Our target is a bacterial cyclic nucleotide-binding domain-containing protein.

Its sequence: MEQDQKQAVIQKIQELRGLRIFSVLTDRDIFEVMKRSDIISVPEGSTVFTEGDEDQALYVIIKGEFEVTARSPVSGELIRFSCAGQGLVFGEMAFLDRQPRSATITATEDSEVFGFTREDYEDLLAASPATAARFMMGVAEILSRRLRGVDQRIKHST

The starting minibinder, 65 residues long: MELTPVEKARERNREARELIREQGPEAIPELKRMIQEAKEEDPDGKGGGTKPIEILLAIAEFEAQ

In silico complex, binder last:
Amino acid sequence: MEQDQKQAVIQKIQELRGLRIFSVLTDRDIFEVMKRSDIISVPEGSTVFTEGDEDQALYVIIKGEFEVTARSPVSGELIRFSCAGQGLVFGEMAFLDRQPRSATITATEDSEVFGFTREDYEDLLAASPATAARFMMGVAEILSRRLRGVDQRIKHST
Amino acid sequence: MELTPVEKARERNREARELIREQGPEAIPELKRMIQEAKEEDPDGKGGGTKPIEILLAIAEFEAQ
């Protein structure tokens, strides 16, 4: 019983360490982040957040698949994408800039996410500035990769 | 009016984290009670389940040793 609990924590740390956003974190860093975060089961069909919501949590897919829906600014029609893959990040824009959610996120299968609010980040920063800095570098790296992807699409669409 | 499964899970998790912050390892009995009550209210796990609190409990028990 006691050994099973220790092993469960260790296994969860190793699972999170395998995600790109956490790749620069030590095991101790991940433990400190886990203490201040939400690891959430999201049943198939459940919504994580809705376009226009004002919550400020960032999410990382631990497992499963999600659908992203948003209103097109050009046509006004509803646009749909799938968001699948362990380690993908969503919700980071509202986490960083405090603007309302730009899309609705719904699980398309039983899923699990890591959730981390802006308030959780501030608590982490107060407790372990070095861990908070490494975590934010991970977020910044994710955004940098996305921006490079946007640039490539623009270059190829002309 | 009704909270989504994710909203319920986050609310329960936030309460559990506050309890741990205030009481440390002494929160463990109350965390176990919170998990049991949530399972009785949602035996099939359709309301988002108790995984978030169970993970926090495991962390608290790990740190208490």
């Amino acid at each position: 019983m006691e050994q099973d609990q220790k092993q469960a924590v260790i296994q969860k740390i190793q699972e999170l360490r395998g995600l790109r956003i956490f790749s620069v974190l030590t095991d101790r860093d991940i433990f400190e982040v886990m203490k201040r975060s939400d690891i959430i089961s999201v049943p198939e069909g459940s919504t994580v957040f809705t376009e226009g919501d004002e919550d400020q949590a960032l999410y990382v897919i631990i497992k499963g698949e999600f659908e992203v829906t948003a209103r097109s600014p050009v046509s006004g029609e509803l646009i749909r994408f799938s968001c699948a893959g362990q380690g993908l990040v969503f919700g980071e824009m509202a986490f960083l800039d405090r603007q309302p959610r730009s899309a609705t996120i719904t699980a398309t299968e039983d899923s699990e996410v890591f959730g981390f609010t802006r308030e959780d980040y501030e608590d982490l920063l107060a407790a372990s500035p070095a861990t908070a800095a490494r975590f934010m570098m991970g977020v910044a790296e994710i955004l940098s990769r996305r921006l490079r992807g946007v640039d490539q699409r623009i270059k190829h669409s002309t | 009016m009704e909270l989504t499964p994710v909203e319920k899970a986050r609310e329960r998790n936030r309460e559990a984290r506050e309890l741990i912050r205030e009481q440390g390892p002494e929160a463990i009995p109350e965390l176990k009670r919170m998990i049991q009550e949530a399972k009785e209210e949602d035996p099939d796990g359709k309301g988002g389940g108790t995984k978030p609190i169970e993970i926090l409990l495991a962390i608290a028990e790990f740190e208490a040793q």

The structures and effects we discuss are computed predictions, and none has been verified by measurement.

We begin with I59L, which is predicted to leave us an equally good binder. In the binder's third helix, I59 rests against the target's F31, M34 and K35. Leucine keeps those neighbours and also reaches target V9, so this largely hydrophobic patch seems to accept either shape. The starting sequence remains our working design.

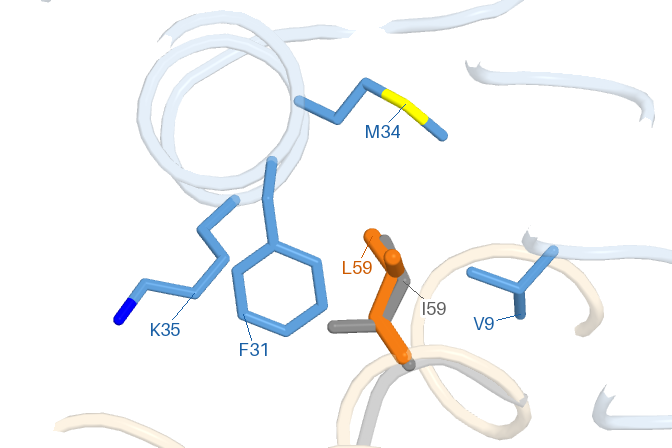
Here is I59L beside target V9, F31, M34 and K35, with the old side chain gray, the new one orange and the target's residues blue. In every panel, a dashed line is a polar contact in that particular model; the text goes by what most predictions agree on, which may be fewer bonds.

With G48H+K51L, the predicted interaction with the target suffers. The binder's loop residue G48 only grazes target S41, while K51, in helix three, lies near the like charge of target K63. Removing that charge might sound helpful, but the variant cannot be placed reliably on the target, and we cannot tell which mutation is responsible. We keep neither.

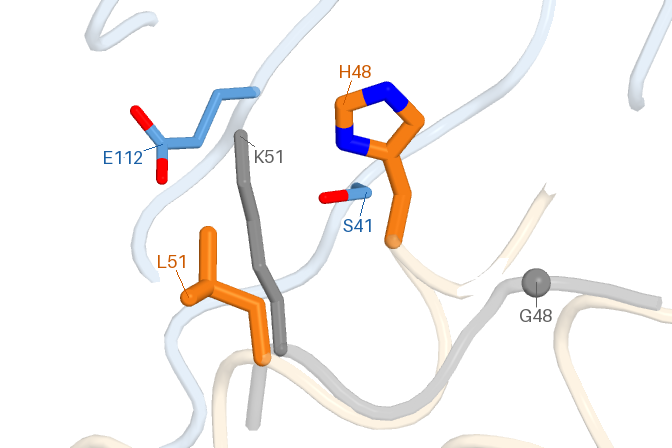
G48H+K51L is laid onto the earlier design's pose, with target S41 and E112.

P5L+E63W probably leaves the binder holding the target less tightly. P5, in the binder's first helix, just brushes target P43 and S46. E63, in helix three, lies against target F31 and K35 and forms a salt bridge with that lysine. Tryptophan cannot supply the negative charge, a possible cost, though the variant's placement is uncertain and two things changed at once. We set it aside.

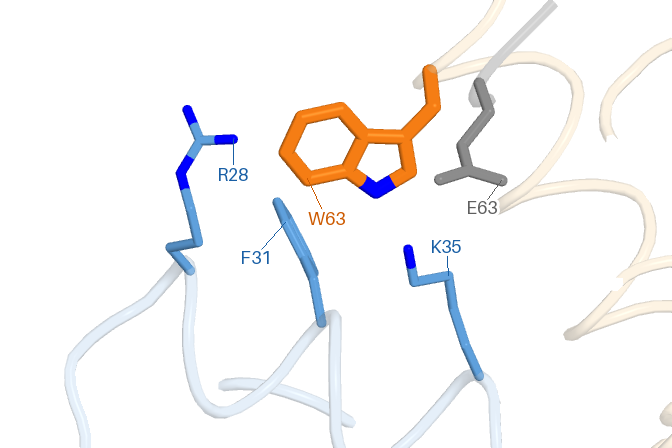
E63W is shown with target R28, F31 and K35.

The K46R mutation is expected to spare affinity for the target. The binder's loop lysine makes only glancing contact with target P43, and arginine preserves its charge. The model settles on no dependable arrangement for this variant, so we cannot say what arginine touches. The working design is unchanged.

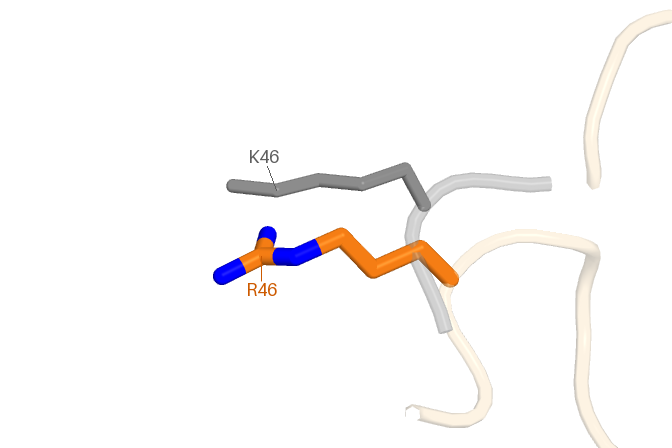
K46R is shown alone, with no target residue close enough to draw.

For R17N, the interface is likely worse than that of the working design. From the first helix, the binder's R17 forms salt bridges with target D38 and D120, leans on target R36 and hydrogen-bonds to its backbone. Asparagine is shorter and neutral, and presumably cannot span that network. No clear binding geometry emerges, and arginine stays.

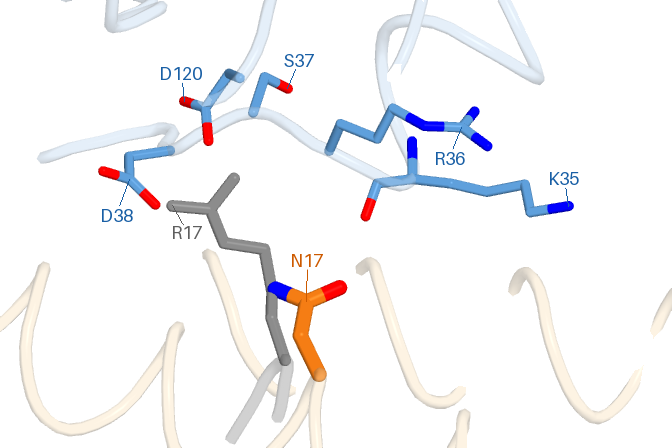
R17N is shown with target K35, R36, S37, D38 and D120.

Predicted affinity for the N13L+I55R variant stays about the same. In helix one, the binder's N13 hydrogen-bonds to target D38 and the backbone of S37; leucine gives up both bonds and simply rests on D38. In helix three, arginine keeps I55's contact with target I39, reaches M34 and pairs with E112, but also presses against the positive K12. Gains and losses may cancel, and we carry neither mutation forward.

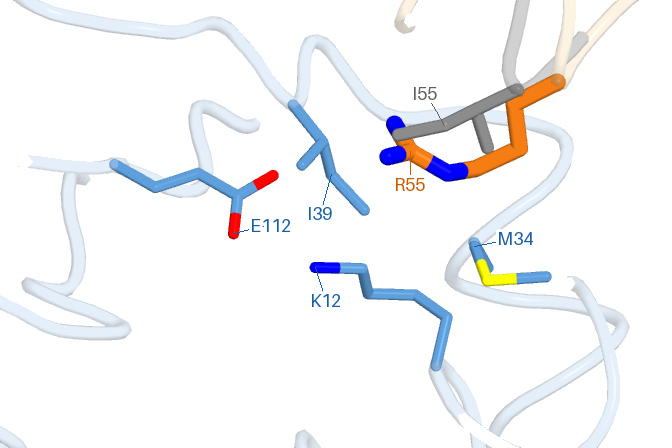
I55R is shown with target K12, M34, I39 and E112.

N13S is predicted to leave us a much stronger binder. Serine keeps the hydrogen bond and close contact with target D38, while losing the bond to the S37 backbone. Around it, the binder's R14 gains a salt bridge to D38 and its A9 meets target I40, while its R10 and P52 lose touch with target I40 and I39, respectively. The smaller side chain may let the first helix settle more favorably against this strand. This becomes the working design.

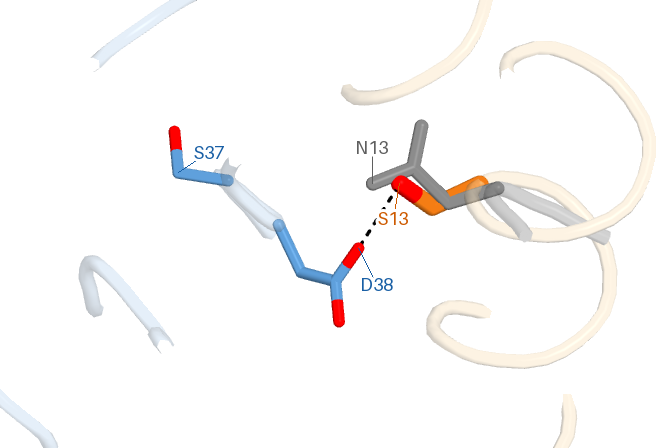
N13S is shown with target S37 and D38.

With A58V+E63D, the modelled interaction suffers badly. Both positions are in the binder's third helix, where A58 scarcely meets target Q5 and V9, and E63 pairs with target K35. Valine adds bulk and is less at home in a helix, while aspartate keeps the charge with less reach. Either could matter, but the model offers no trustworthy complex to inspect. Both are dropped.

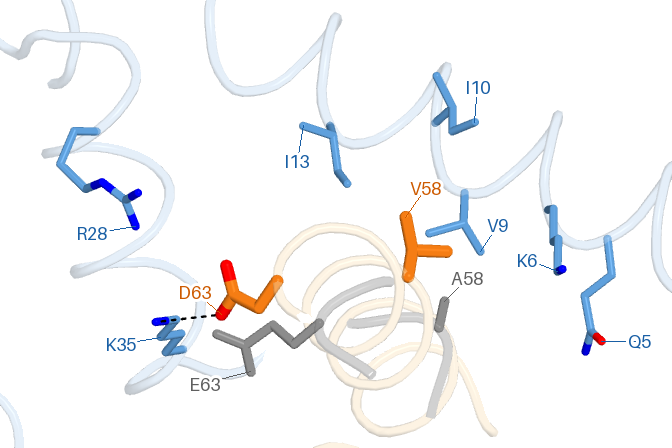
A58V+E63D is shown with target residues including Q5, V9 and K35.

I55Y probably makes the binder grip the target less tightly. Tyrosine retains isoleucine's contact with target I39 and adds both packing and a hydrogen bond with target K12, while the binder's V6 loses contact with target I40. These contacts do not readily explain the decline, and they remind us that an added hydrogen bond need not help. We retain isoleucine.

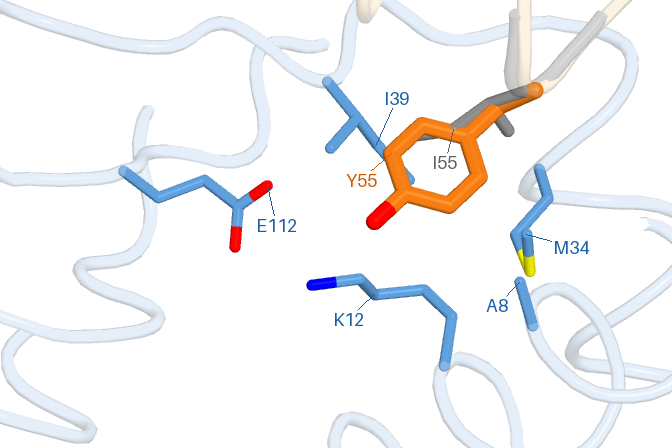
I55Y is shown with target residues including K12, M34 and I39.

The L56F mutation should leave affinity roughly intact, according to the model. L56, in the binder's third helix, sits at the fringe of target M34 and K35. Phenylalanine lies against K35, but the binder's E63 stops packing there, and its R10 loses a salt bridge to target D38. It looks like an exchange of contacts with no net benefit, so leucine stays.

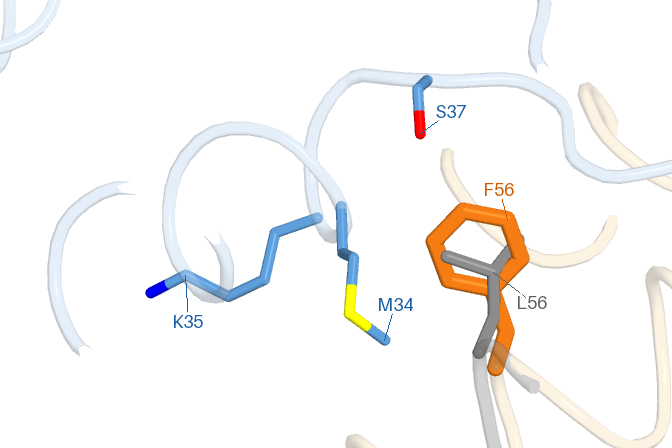
L56F is shown with target M34, K35 and S37.

For E61K, the interface is likely poorer than the working design's. The glutamate, late in the binder's third helix, rests on target Q5. Lysine does too, and hydrogen-bonds to it, while binder V6 slips off target I40. The charge reversal may be unfavorable, but the contacts give no clear reason. We keep glutamate.

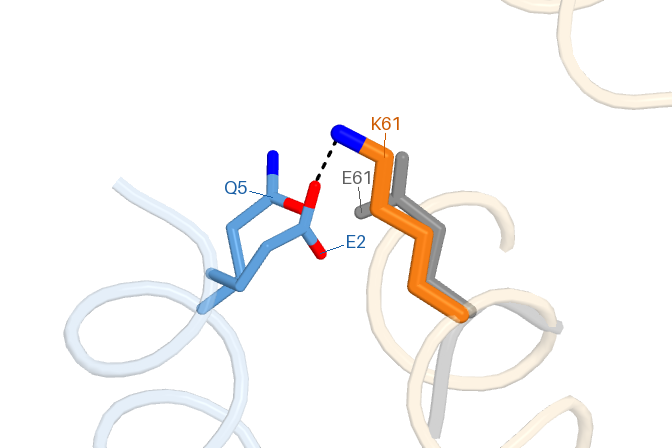
E61K is shown with target E2 and Q5.

Predicted affinity for the R10I+K46R variant goes up. In helix one, the binder's R10 forms salt bridges with target D38 and D55 and a hydrogen bond with Y59. Isoleucine trades all that for hydrophobic contact with target I40, which binder V6 vacates. In the loop, R46 now lies against target P43 and pairs with D110. K46R alone made little difference on the starting sequence, which hints at a role for I10, but I10 is never tested alone. Both mutations join N13S in the working design.

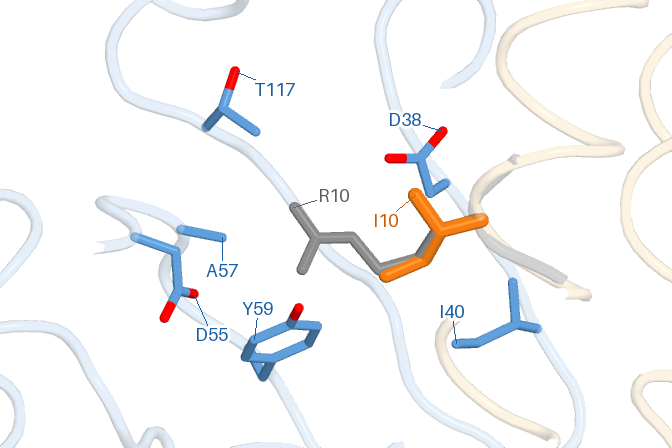
R10I is shown with target residues including D38, I40, D55 and Y59.

R46Y+Q65T is predicted to leave us a much weaker binder. Tyrosine in the binder's loop makes no lasting contact with the target, forfeiting both the packing on P43 and the salt bridge to D110. At the binder's C-terminus, threonine keeps glutamine's contact with target E2 and adds a hydrogen bond. The loop is therefore the likelier culprit, though the pair does not prove it. We take neither.

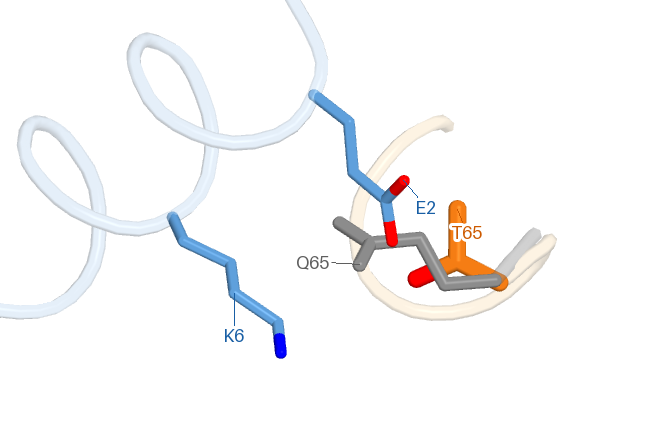
Q65T is shown with target E2 and K6.

With S13G+R17Y, the computed interaction suffers severely, and the binder has no well-defined position on the target. Glycine removes the hydroxyl that bonds to target D38 and may loosen the first helix. Tyrosine removes the charge that pairs with target D38 and D120. Both mutations strip partners from the same aspartate, and we cannot divide the blame. The working design stands.

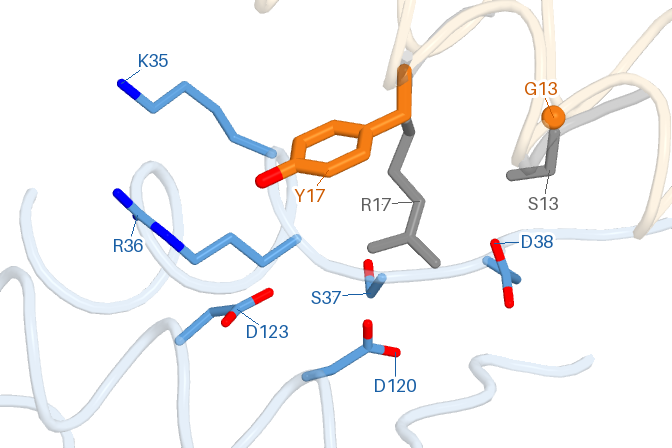
S13G+R17Y is laid onto the earlier design's pose, with target residues including R36, D38 and D120.

S13I probably leaves the binder holding on far less tightly. Isoleucine cannot replace serine's hydrogen bond to target D38, and the predicted complex becomes uncertain. Yet leucine also lacked that bond and was tolerated alongside I55R in an earlier background. So isoleucine's branching close to the backbone, or the rearranged surroundings, may matter as well. Serine stays.

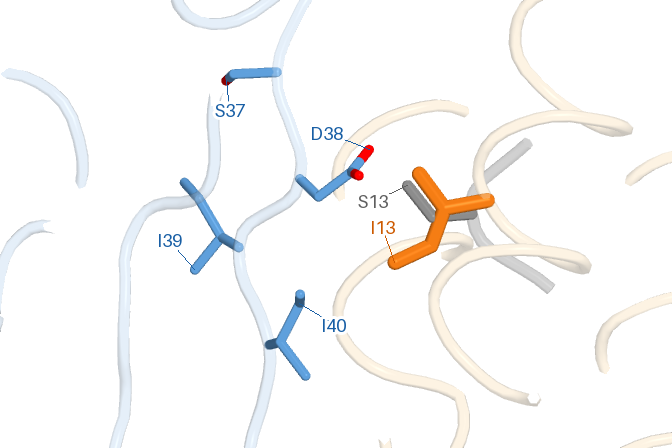
S13I is shown with target S37, D38, I39 and I40.

The R14G+R17D mutations are predicted to compromise affinity heavily. Both arginines project from the binder's first helix and pair with target D38, and R17 also reaches D120. The variant removes both positive charges and offers a negative one to an acidic patch. Repulsion is a plausible explanation, although no convincing bound structure is available to show it. We keep both arginines.

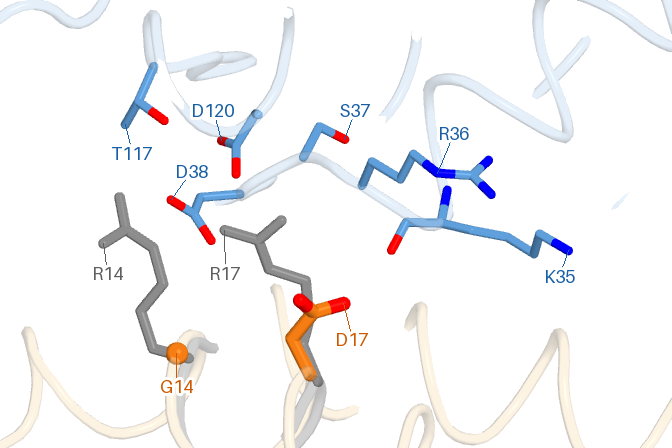
R14G+R17D is laid onto the earlier design's pose, with target residues including R36, D38 and D120.

For R17E, the interface is likely far worse than the working design's, and the binder's placement is again unresolved. Here the charge reversal stands alone: glutamate replaces the arginine that bridged target D38 and D120 and bonded to the R36 backbone. Together with R17N, this suggests that the site needs a long, positive side chain. We leave R17 in place.

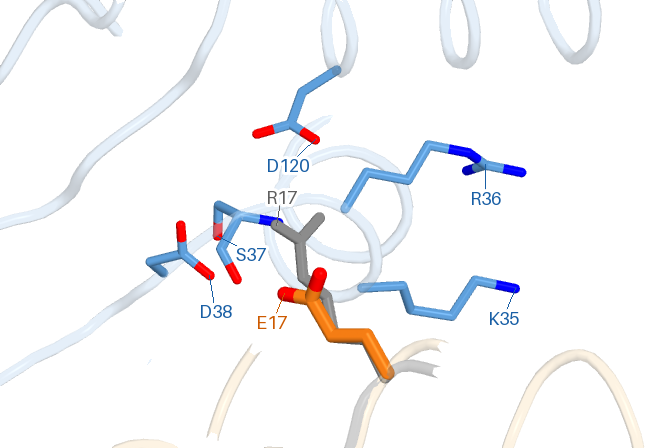
R17E is laid onto the earlier design's pose, with target K35, R36, S37, D38 and D120.

The best design overall therefore carries R10I+N13S+K46R. It is predicted to bind far better than the start, with a confidently modelled interface.

Its sequence: MELTPVEKAIERSREARELIREQGPEAIPELKRMIQEAKEEDPDGRGGGTKPIEILLAIAEFEAQ

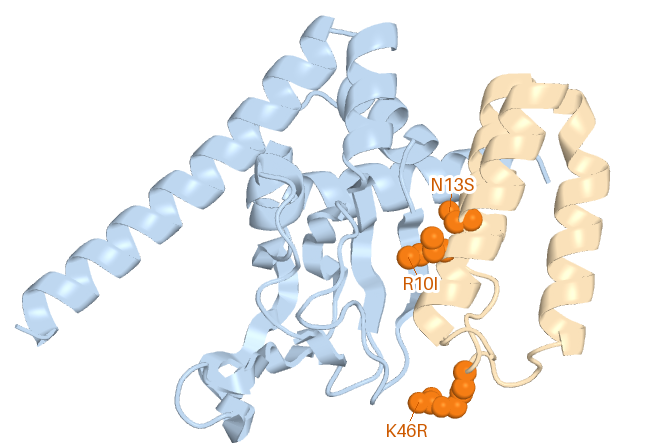
The whole final complex has the target in pale blue, the binder in pale orange and the side chains that differ from the start as orange spheres.

So what does this target want? The predictions favor a first helix that surrounds target D38, with a small hydrogen-bonding serine at binder position 13 and arginines at 14 and 17, the latter also reaching target D120. Next to these, the binder's V6, A9 and I10 provide nonpolar cover for target V42, V48 and I40. In the loop, the predictions favor arginine at 46, facing target P43 and D110, at least in combination with I10.

Along the binder's third helix, the modelled interface rests on hydrophobic side chains: I55 on target I39, isoleucine or leucine at 59 on target F31 and M34, and F62, never varied, on target V9 and F31. Around them, binder K51 pairs with target E112, E61 meets target Q5, and E63 pairs with target K35.

The predictions argue against neutral or acidic replacements for binder R17, and against isoleucine at 13, tyrosine at 55 and lysine at 61. They also suggest caution over changing R14, R46, K51 or E63, although those warnings come only from paired mutations. Extra contacts alone are a poor guide here, since the one large predicted gain comes from making a side chain smaller.